User: The target is a lacI family regulatory protein from Rhodobacterales: MDEQRTDAETLKYQLKMAGFALSDVAESVGVSRSLVSKVIHRSRSSEPVQEFIAKQIGKSVGELFGTDKPKKENPDE
The starting antibody Fv, numbered sequentially along each chain: VH: QVQLQQSGAELVRPGTSVKVSCKASGYTFTEYAMEWIKQRPGQGLEWIGVIDPAEGLANYNEKFRVKATLTADKSSSTAYMQLSSLTSDDSAVYFCARQNRFYWGQGTLVTVSA VL: DIVMTQAAPSVPVTPGESVSISCRSSKSLLLSGGINLLFWFLQRPGQSPQVLIYRATNRKSGVPDRFSGSGSGTAFTLRISRVEAEDVGVYYCMQFYERPPTFGSGTRLEIK

In silico complex, binder last:
Amino acid sequence: MDEQRTDAETLKYQLKMAGFALSDVAESVGVSRSLVSKVIHRSRSSEPVQEFIAKQIGKSVGELFGTDKPKKENPDE
Amino acid sequence: QVQLQQSGAELVRPGTSVKVSCKASGYTFTEYAMEWIKQRPGQGLEWIGVIDPAEGLANYNEKFRVKATLTADKSSSTAYMQLSSLTSDDSAVYFCARQNRFYWGQGTLVTVSA
Amino acid sequence: DIVMTQAAPSVPVTPGESVSISCRSSKSLLLSGGINLLFWFLQRPGQSPQVLIYRATNRKSGVPDRFSGSGSGTAFTLRISRVEAEDVGVYYCMQFYERPPTFGSGTRLEIK
């Protein structure tokens, strides 16, 4: 359901309120800034990025990213 | 290059308030959050909270939610922390730090003395 | 809150020797993908804390390779090989796994 997801702009705002630019998330988790952006915009999935963001905001992964996987099934290919 | 310059030491009386400043340079102030950390002798480090300087929105450690107020002035690239209703437990060095704690201010000693 | 425990308040060391500093957390700091959200800081006398190690094992740029971090989950170690006089100070671990971030009580490295 679209209501189960936080849209990308709201999510970026909540991250900013928690004190994180996208580059700060990338450095904290050890991934590229591009991957963080893609996770936020729902074009890629990354459990550690989603988990980190959720914990810093104080919400569940489900509240922020929904329970469904991104439309692309094999992002590493 | 990135610098966080804090205001000088404060000697204050119990029951009053104090405002510590942290002036940022060498980067775009509104792009990064500013954190505040308390250090008491022998008691280690405690995270107070964080402010987004673009929107002026803050999040706090529950222990400090009533004690501390975080603000920011975009025009001067300066973050502020106000501590209210001071007691001797508030005597400490207070640091500002840019997000991920890679850049720290030099610390501001606050001494609360009757 | 996650409690961070550094059992040793101080560790004496002879210059040139190696030392290890331990840190334990009350909850696992491990994210999916093997990522531990633990920092090591050094605070030299009269200075602000500085990051040495992030994500448990990654040295910050400019930190000598004689500093190394290891461990996972709830138990972590900072190792300092060939200790030098400039390494004197207090070493803190810190978790950034969940809010509020919390610090260990610190371990003072002393030259004997």
């Amino acid at each position: 359901m679209d209501e189960q997801r936080t849209d990308a702009e709201t999510l970026k705002y909540q991250l900013k309120m928690a004190g994180f630019a996208l580059s700060d998330v990338a450095e904290s988790v050890g991934v590229s800034r591009s991957l963080v952006s893609k996770v936020i915009h729902r074009s890629r999935s990354s459990e550690p990025v989603q988990e980190f963001i959720a914990k810093q905001i104080g919400k569940s992964v489900g509240e922020l990213f929904g329970t469904d996987k991104p439309k692309k099934e094999n992002p590493d290919e | 290059q990135v610098q966080l310059q804090q205001s000088g030491a404060e000697l204050v009386r119990p029951g009053t308030s104090v405002k510590v400043s942290c002036k940022a340079s060498g980067y775009t102030f509104t792009e990064y959050a500013m954190e505040w950390i308390k250090q008491r002798p022998g008691q280690g480090l405690e995270w107070i909270g964080v402010i987004d300087p673009a929107e002026g929105l803050a999040n706090y450690n529950e222990k400090f939610r009533v004690k501390a107020t975080l603000t920011a002035d975009k025009s001067s690239s300066t973050a502020y922390m106000q501590l209210s209703s001071l007691t001797s437990d508030d005597s400490a060095v207070y640091f500002c730090a840019r997000q991920n704690r890679f850049y720290w201010g030099q610390g501001t000693l606050v001494t609360v003395s009757a | 809150d996650i409690v961070m425990t550094q059992a040793a308040p101080s560790v004496p060391v002879t210059p040139g020797e190696s030392v290890s500093i331990s840190c334990r957390s009350s909850k696992s700091l491990l994210l999916s993908g093997g990522i531990n959200l633990l920092f090591w800081f050094l605070q030299r006398p009269g200075q602000s804390p500085q990051v040495l190690i992030y994500r448990a094992t990654n040295r910050k740029s400019g930190v000598p390779d004689r500093f190394s971090g290891s461990g996972s989950g709830t138990a972590f170690t900072l190792r300092i090989s060939r200790v030098e006089a400039e390494d004197v100070g207090v070493y803190y671990c810190m978790q950034f796994y969940e809010r509020p971030p919390t610090f260990g009580s610190g371990t003072r490295l002393e030259i004997k």

Model: All structures and outcomes here are model predictions, untested by experiment.

User: Classify the predicted effect on binding of heavy Asp52Glu, heavy Phe102Leu and light Ser32Ile together.

Model: Decreased. In the starting design, heavy Asp52 touches target Lys16, heavy Phe102 has no steady contact, and light Ser32 hydrogen-bonds to target Glu47 and Glu51. Isoleucine lacks the hydroxyl for such bonds, but the mutant cannot be placed reliably, so the cause is uncertain.

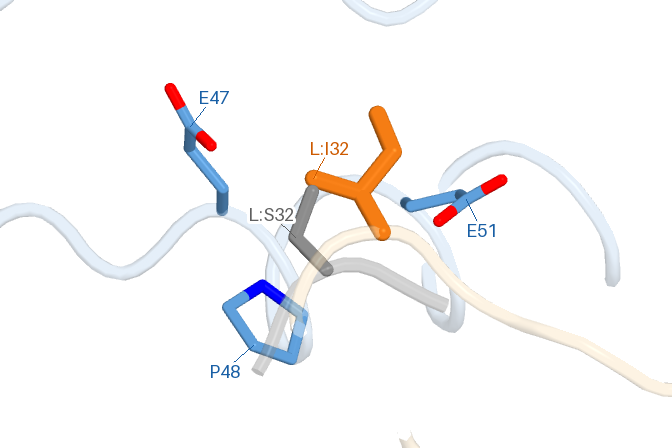
Light Ser32Ile near target Glu47, Pro48 and Glu51, with the old side chain gray, the new orange and the target blue. In every panel, a dashed line is a polar contact in that particular model; a bond that most other predictions lack is treated as absent in the text.

User: Do heavy Gln99Ser, light Leu31Asn and light Glu98Asp improve predicted binding?

Model: No, they make it worse. The original residues rest against target Asp24, Pro48 and Lys55, respectively. With no dependable pose, their effects cannot be separated. The starting design remains the current lead.

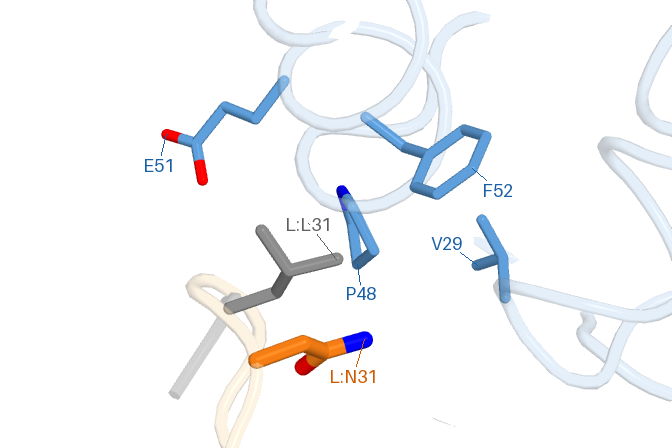
Light Leu31Asn beside target Pro48, Glu51 and Phe52.

User: Is predicted binding better after heavy Asp52Val, Glu55Asp and Gln99Ser?

Model: Far better, yes. Heavy Asp52 touches only target Lys16, whereas valine also reaches Gly19 and Phe20, a patch that plausibly suits a nonpolar group. Heavy position 55 goes from no steady contact to a salt bridge with target Lys16. Heavy Ser99 hydrogen-bonds to target Asp24, which glutamine merely touches, and heavy Tyr32 gains a hydrogen bond to target Glu27. The substitutions share the credit, and this becomes the current lead.

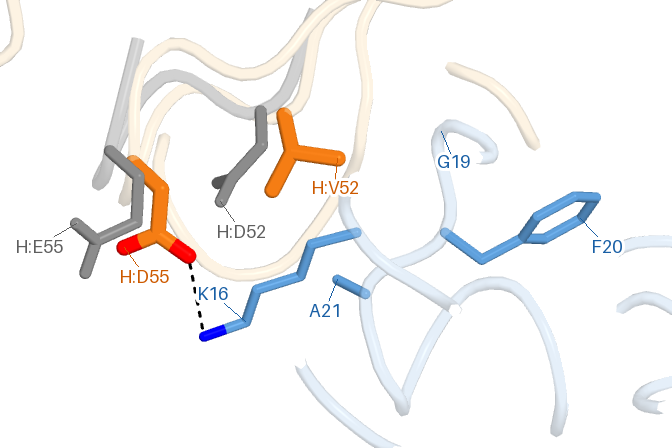
Heavy Asp52Val and Glu55Asp near target Lys16, Gly19 and Phe20, with the old binder laid onto the new pose.

User: Does light Ile35Asp leave predicted binding intact?

Model: No, it severely impairs it. Light Ile35, in CDR-L1, lies against target Pro48, and the mutant has no convincing pose. Aspartate probably pays to shed water beside a nonpolar ring that offers its charge no partner.

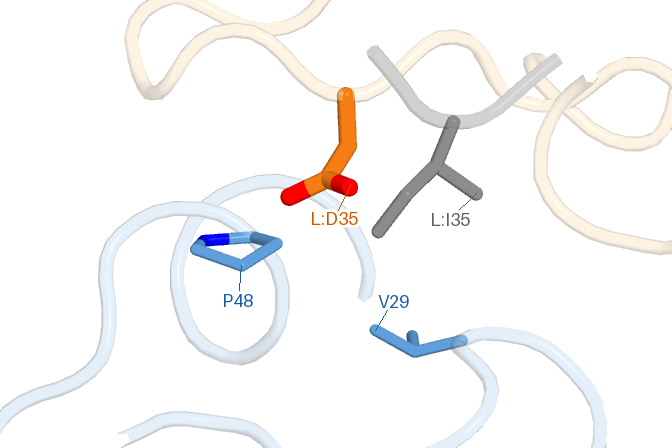
Light Ile35Asp beside target Val29 and Pro48.

User: How would you classify the predicted effect of heavy Tyr32Trp, heavy Asp55Leu and light Tyr97Trp?

Model: Decreased binding. Heavy Trp32 adds contact with target Asp24 but loses tyrosine's hydrogen bond to Glu27. Heavy Leu55 reaches target Tyr13 but gives up the Lys16 salt bridge. Light Trp97 keeps tyrosine's contacts with target Lys55 and Gln56. The extra nonpolar contact apparently does not repay the lost polar bonds.

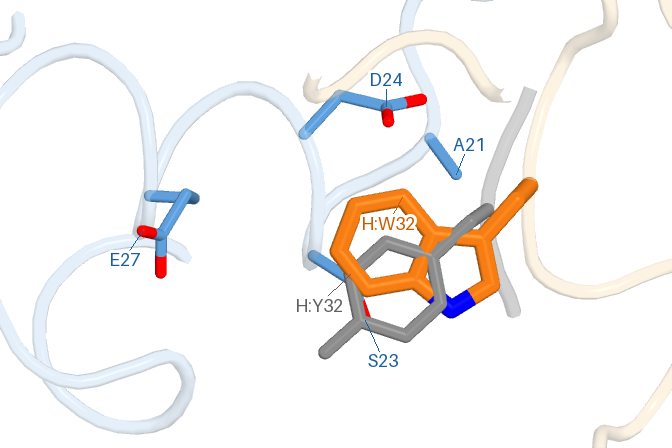
Heavy Tyr32Trp beside target Ser23, Asp24 and Glu27.

User: Do heavy Val50Ile, heavy Leu57Arg and light Ser32Gly improve predicted binding?

Model: No, they make it much worse. In the current lead, heavy Val50 sits against target Gly19, heavy Leu57 covers target Tyr13, Lys16 and Met17, and light Ser32 hydrogen-bonds to target Glu51. No reliable pose emerges. Crowding, a positive charge near target Lys16 and the missing hydroxyl could each contribute.

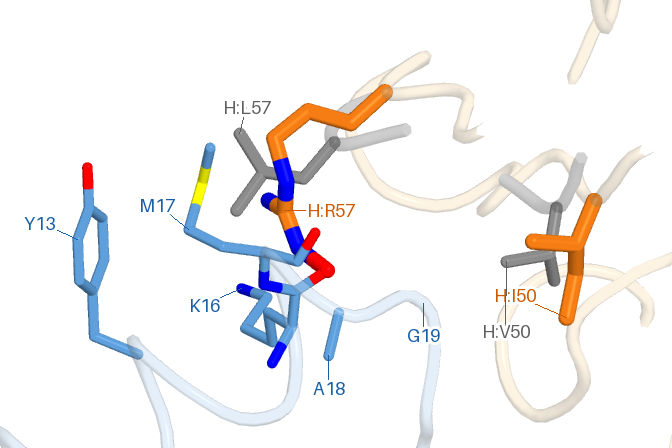
Heavy Leu57Arg and Val50Ile near target Tyr13, Lys16, Met17 and Gly19.

User: Is predicted binding better after heavy Ala33His, or not?

Model: It's worse. Heavy Ala33, in CDR-H1, hydrogen-bonds to target Asp24 through its backbone. Histidine bonds to Asp24 and the target's Gly19 backbone, and touches Phe20. However, neighboring heavy Tyr32 loses its hold on target Ser23 and Glu27, suggesting that the larger ring displaces a more useful contact.

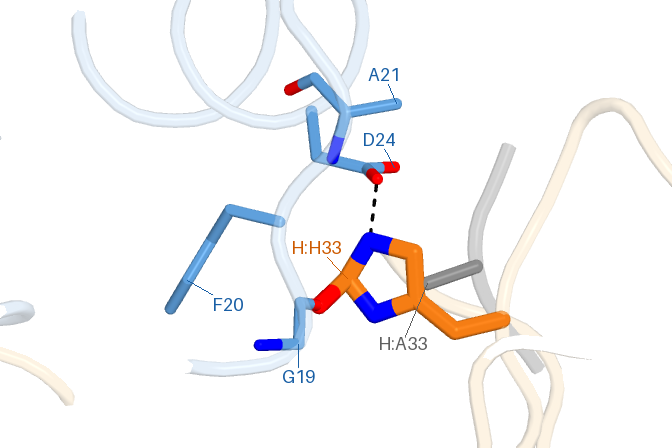
Heavy Ala33His beside target Gly19, Phe20 and Asp24.

User: Does light Leu31Asn, on its own, leave predicted binding intact?

Model: No, it badly impairs it. In the current lead, light Leu31 leans on target Phe52, and the mutant cannot be docked with confidence. Asparagine is similar in size but polar, so this aromatic surface likely needs a hydrophobic partner. That may also help explain the earlier loss involving this substitution.

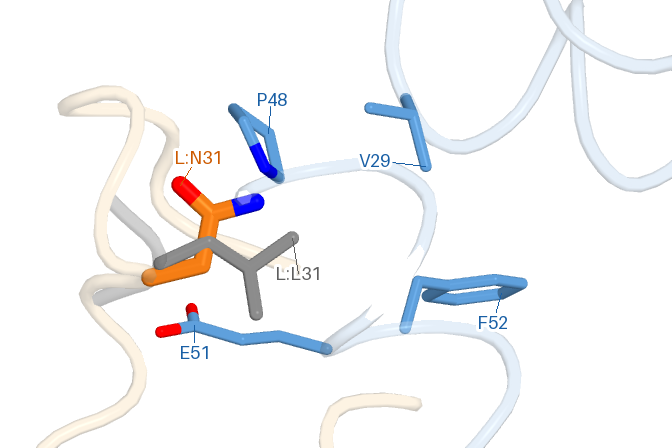
Light Leu31Asn near target Val29, Pro48 and Phe52.

User: Classify the predicted effect of heavy Asn100Pro on binding.

Model: Increased. Heavy Asn100 hydrogen-bonds to target Glu27, while proline instead nestles against Asp24, Glu27 and Ser28. Heavy Ser99 also loses its hydrogen bond to target Asp24. Proline restricts the backbone, so it may hold CDR-H3 in a shape that fits this helix well enough to outweigh those losses. This becomes the current lead.

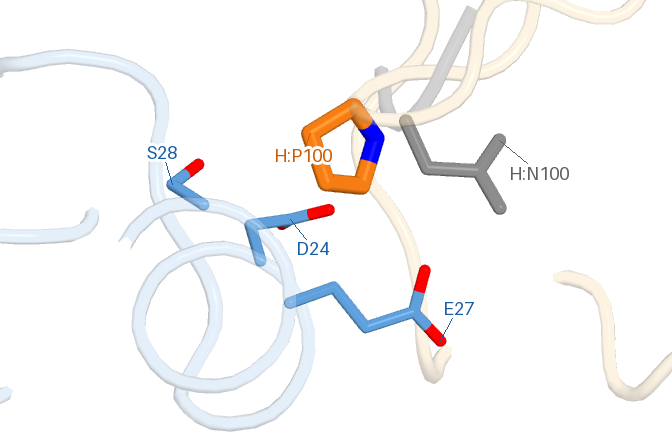
Heavy Asn100Pro beside target Asp24, Glu27 and Ser28.

User: Does light Arg99Leu improve predicted binding?

Model: No, it's roughly neutral. Light Arg99 hydrogen-bonds to the target's Ala18 backbone and touches Phe20. Leucine contacts both without that bond, while heavy Asn59 shifts its hydrogen bond from the target's Met17 backbone to Ala18, perhaps compensating. The current lead keeps arginine.

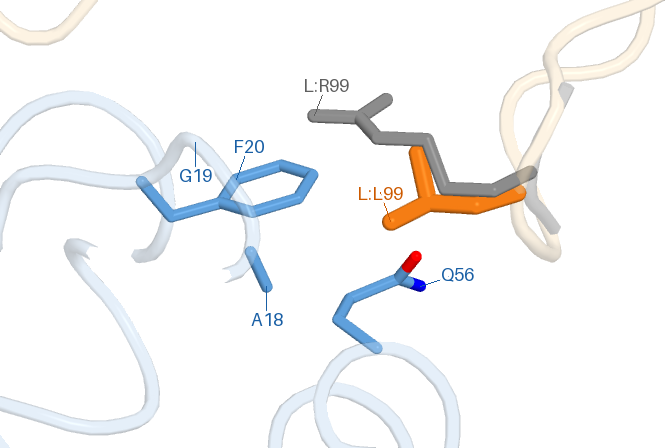
Light Arg99Leu beside target Ala18, Gly19 and Phe20.

User: Is predicted binding better after heavy Leu57Thr and light Arg55Pro?

Model: No, it's far worse. Heavy Leu57 spans target Tyr13, Lys16 and Met17, while light Arg55 touches target Val29 and hydrogen-bonds to the Glu27 backbone. The mutant's placement is unresolved. Threonine offers less hydrophobic surface and proline cannot donate a hydrogen bond, so either could be responsible.

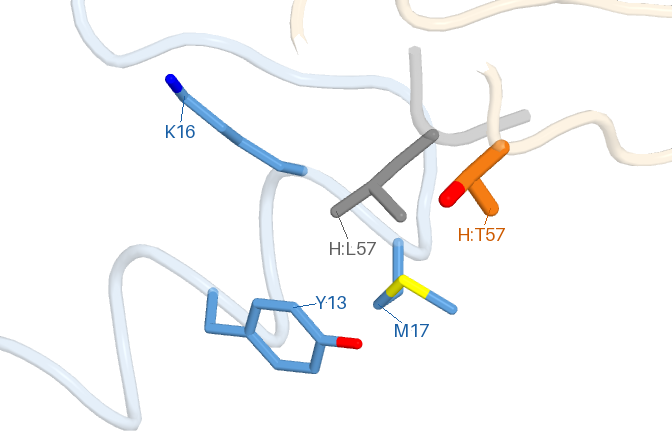
Heavy Leu57Thr beside target Tyr13, Lys16 and Met17.

User: Do heavy Arg101Met and light Lys60Ala leave predicted binding intact?

Model: Yes, and they improve it. Heavy Arg101 only grazes target Glu27, and neither light Lys60 nor the replacements contact the target steadily, so direct contacts do not explain the gain. Elsewhere, heavy Glu31 gains a backbone hydrogen bond to target Ser23, and light Arg55 bonds to the target's Ser28 backbone, hinting at an indirect adjustment. Both substitutions enter the current lead.

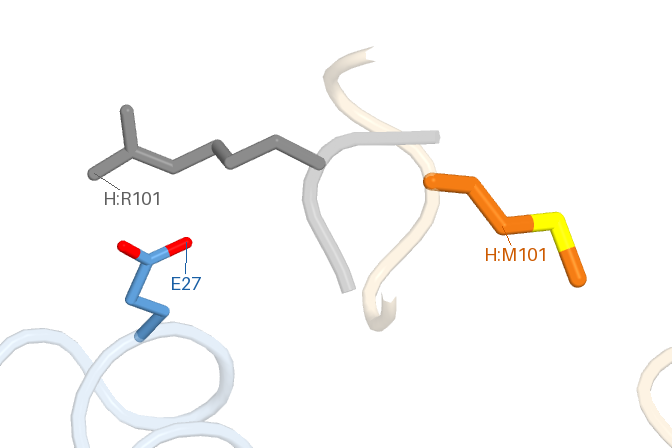
Heavy Arg101Met near target Glu27.

User: Classify the predicted effect of heavy Tyr32His, light Ile35Leu and light Arg55His.

Model: Binding is essentially unchanged. Heavy His32 hydrogen-bonds to target Asp24 instead of Glu27, and light Leu35 touches target Val29 instead of Pro48. Light His55 keeps the bond to the target's Ser28 backbone but drops the one to Glu27. Light Glu98 loses its salt bridge to target Lys55, while light Ser32 gains a bond to target Glu47. These exchanges seem to balance, and the current lead stays.

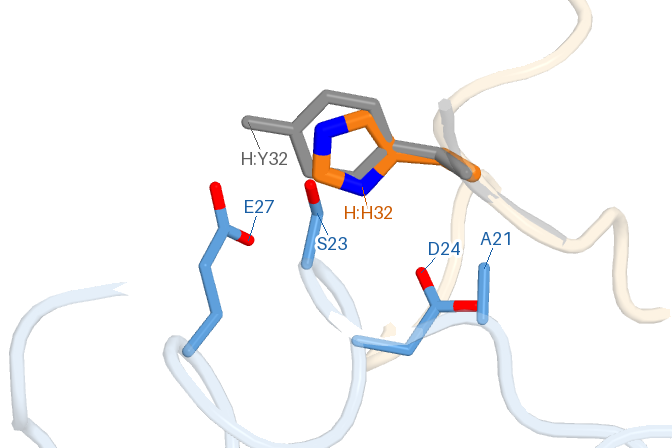
Heavy Tyr32His beside target Ser23, Asp24 and Glu27.

User: Do heavy Pro100Leu, light Ile35Leu and light Arg99Tyr improve predicted binding?

Model: No, they make it much worse. Heavy Pro100 meets target Glu27, light Ile35 meets target Pro48, and light Arg99 bonds to the target's backbone at Ala18 and Gly19. The mutant has no trustworthy pose. Since light Leu35 is tolerated in the previous mutant, suspicion falls on the lost proline or the bulky tyrosine.

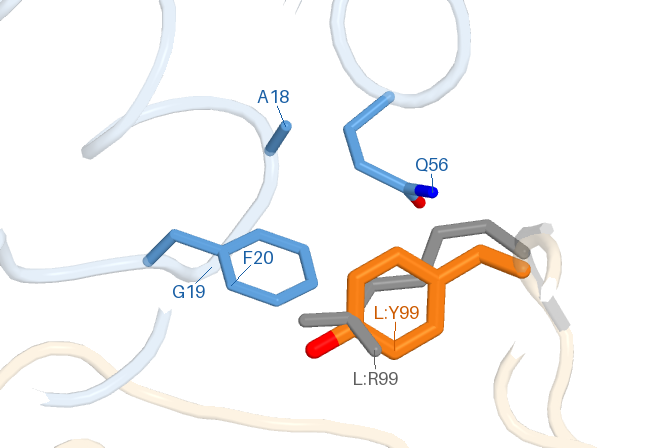
Light Arg99Tyr near target Ala18, Gly19 and Phe20.

User: Is predicted binding better after heavy Ser99Glu, light Ser32Arg and light Leu37Phe?

Model: No, it's far worse. The original residues meet target Asp24, Glu51 and Phe52, respectively, and the model finds no clear pose for the mutant. Every replacement is larger, so crowding is plausible, and heavy Glu99 may also repel target Asp24.

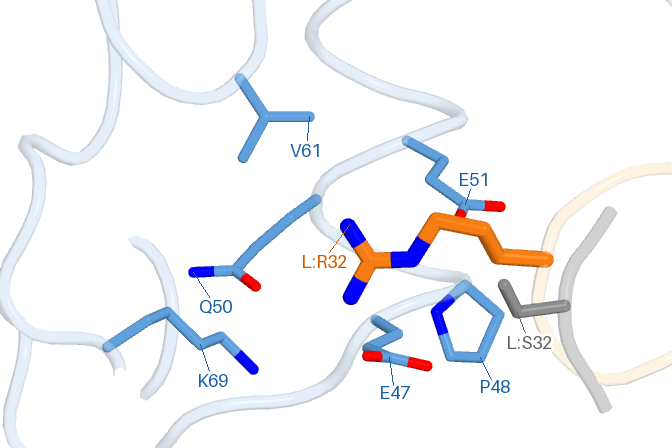
Light Ser32Arg near target Glu47, Pro48 and Glu51, with the mutant laid onto the earlier design's pose.

User: Do heavy Leu57Val and light Glu98Trp leave predicted binding intact?

Model: No, they impair it. Heavy Val57 touches target Met17 but loses leucine's contacts with Tyr13 and Lys16. Light Trp98 still lies against target Lys55 but cannot form glutamate's salt bridge. A new hydrogen bond from light Tyr97 to that lysine apparently falls short of compensating.

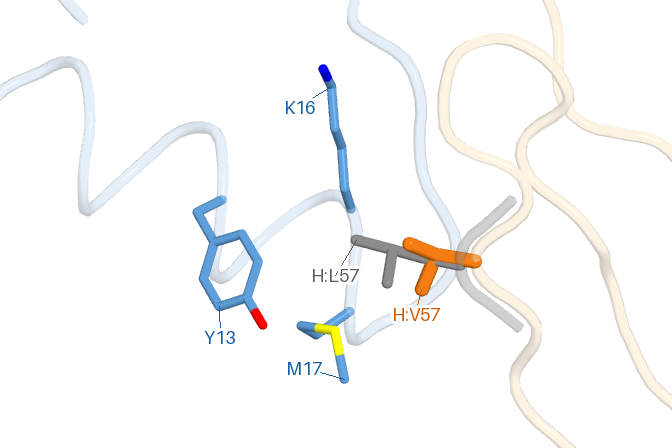
Heavy Leu57Val beside target Tyr13, Lys16 and Met17.

User: Classify the predicted effect of heavy Tyr32Gln, heavy Val52Ser and light Leu31Val.

Model: Sharply decreased binding. Heavy Gln32 keeps the hydrogen bond to target Glu27 but loses the ring's packing there and at Ser23. Heavy Ser52 loses target Phe20 and only brushes Lys16 and Gly19. Light Val31 trades target Phe52 for Pro48. The salt bridge from heavy Asp55 to target Lys16 also disappears. Together, the smaller side chains probably loosen the fit.

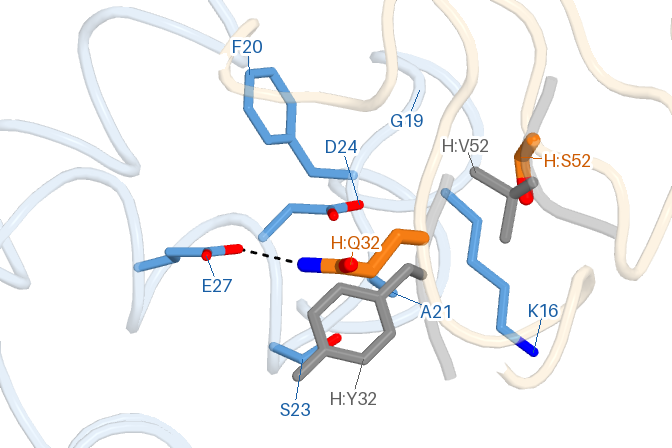
Heavy Tyr32Gln and Val52Ser near target Lys16, Gly19, Phe20, Ser23 and Glu27.

User: Which design comes out best, and what does this target want?

Model: The current lead, carrying heavy Asp52Val, Glu55Asp, Gln99Ser, Asn100Pro and Arg101Met plus light Lys60Ala, is predicted to bind far better than the starting design.

Its sequence: VH: QVQLQQSGAELVRPGTSVKVSCKASGYTFTEYAMEWIKQRPGQGLEWIGVIVPADGLANYNEKFRVKATLTADKSSSTAYMQLSSLTSDDSAVYFCARSPMFYWGQGTLVTVSA VL: DIVMTQAAPSVPVTPGESVSISCRSSKSLLLSGGINLLFWFLQRPGQSPQVLIYRATNRASGVPDRFSGSGSGTAFTLRISRVEAEDVGVYYCMQFYERPPTFGSGTRLEIK

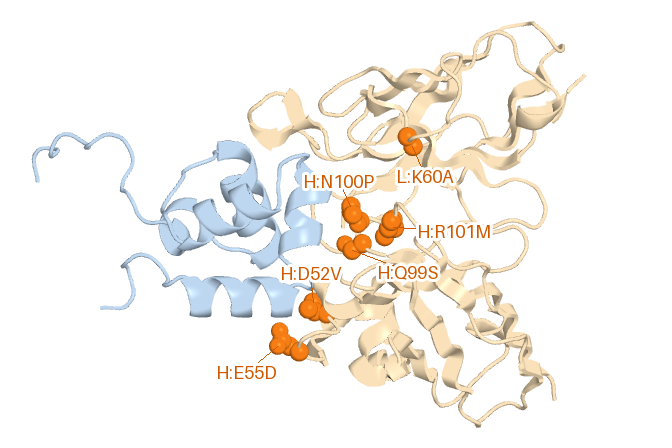
The final complex, target pale blue and binder pale orange, with side chains that differ from the start as orange spheres.

The predictions favor hydrophobic side chains at light 31 and 35, facing target Phe52 and Pro48, and proline at heavy 100, against target Glu27. Single substitutions support these preferences, along with a small residue at heavy 33.

Evidence from combined substitutions favors valine at heavy 52 and leucine at heavy 57 over the target's Tyr13 to Phe20 stretch, and acids at heavy 55 and light 98 opposite target Lys16 and Lys55. It also favors a hydrogen-bonding ring at heavy 32, and serines at heavy 99 and light 32 beside target Asp24 and Glu51. Light 99 accepts arginine or leucine.

The predictions argue against polar or charged groups on the hydrophobic patches, against shortening the side chains that cover them, and against added bulk that costs an existing hydrogen bond or salt bridge.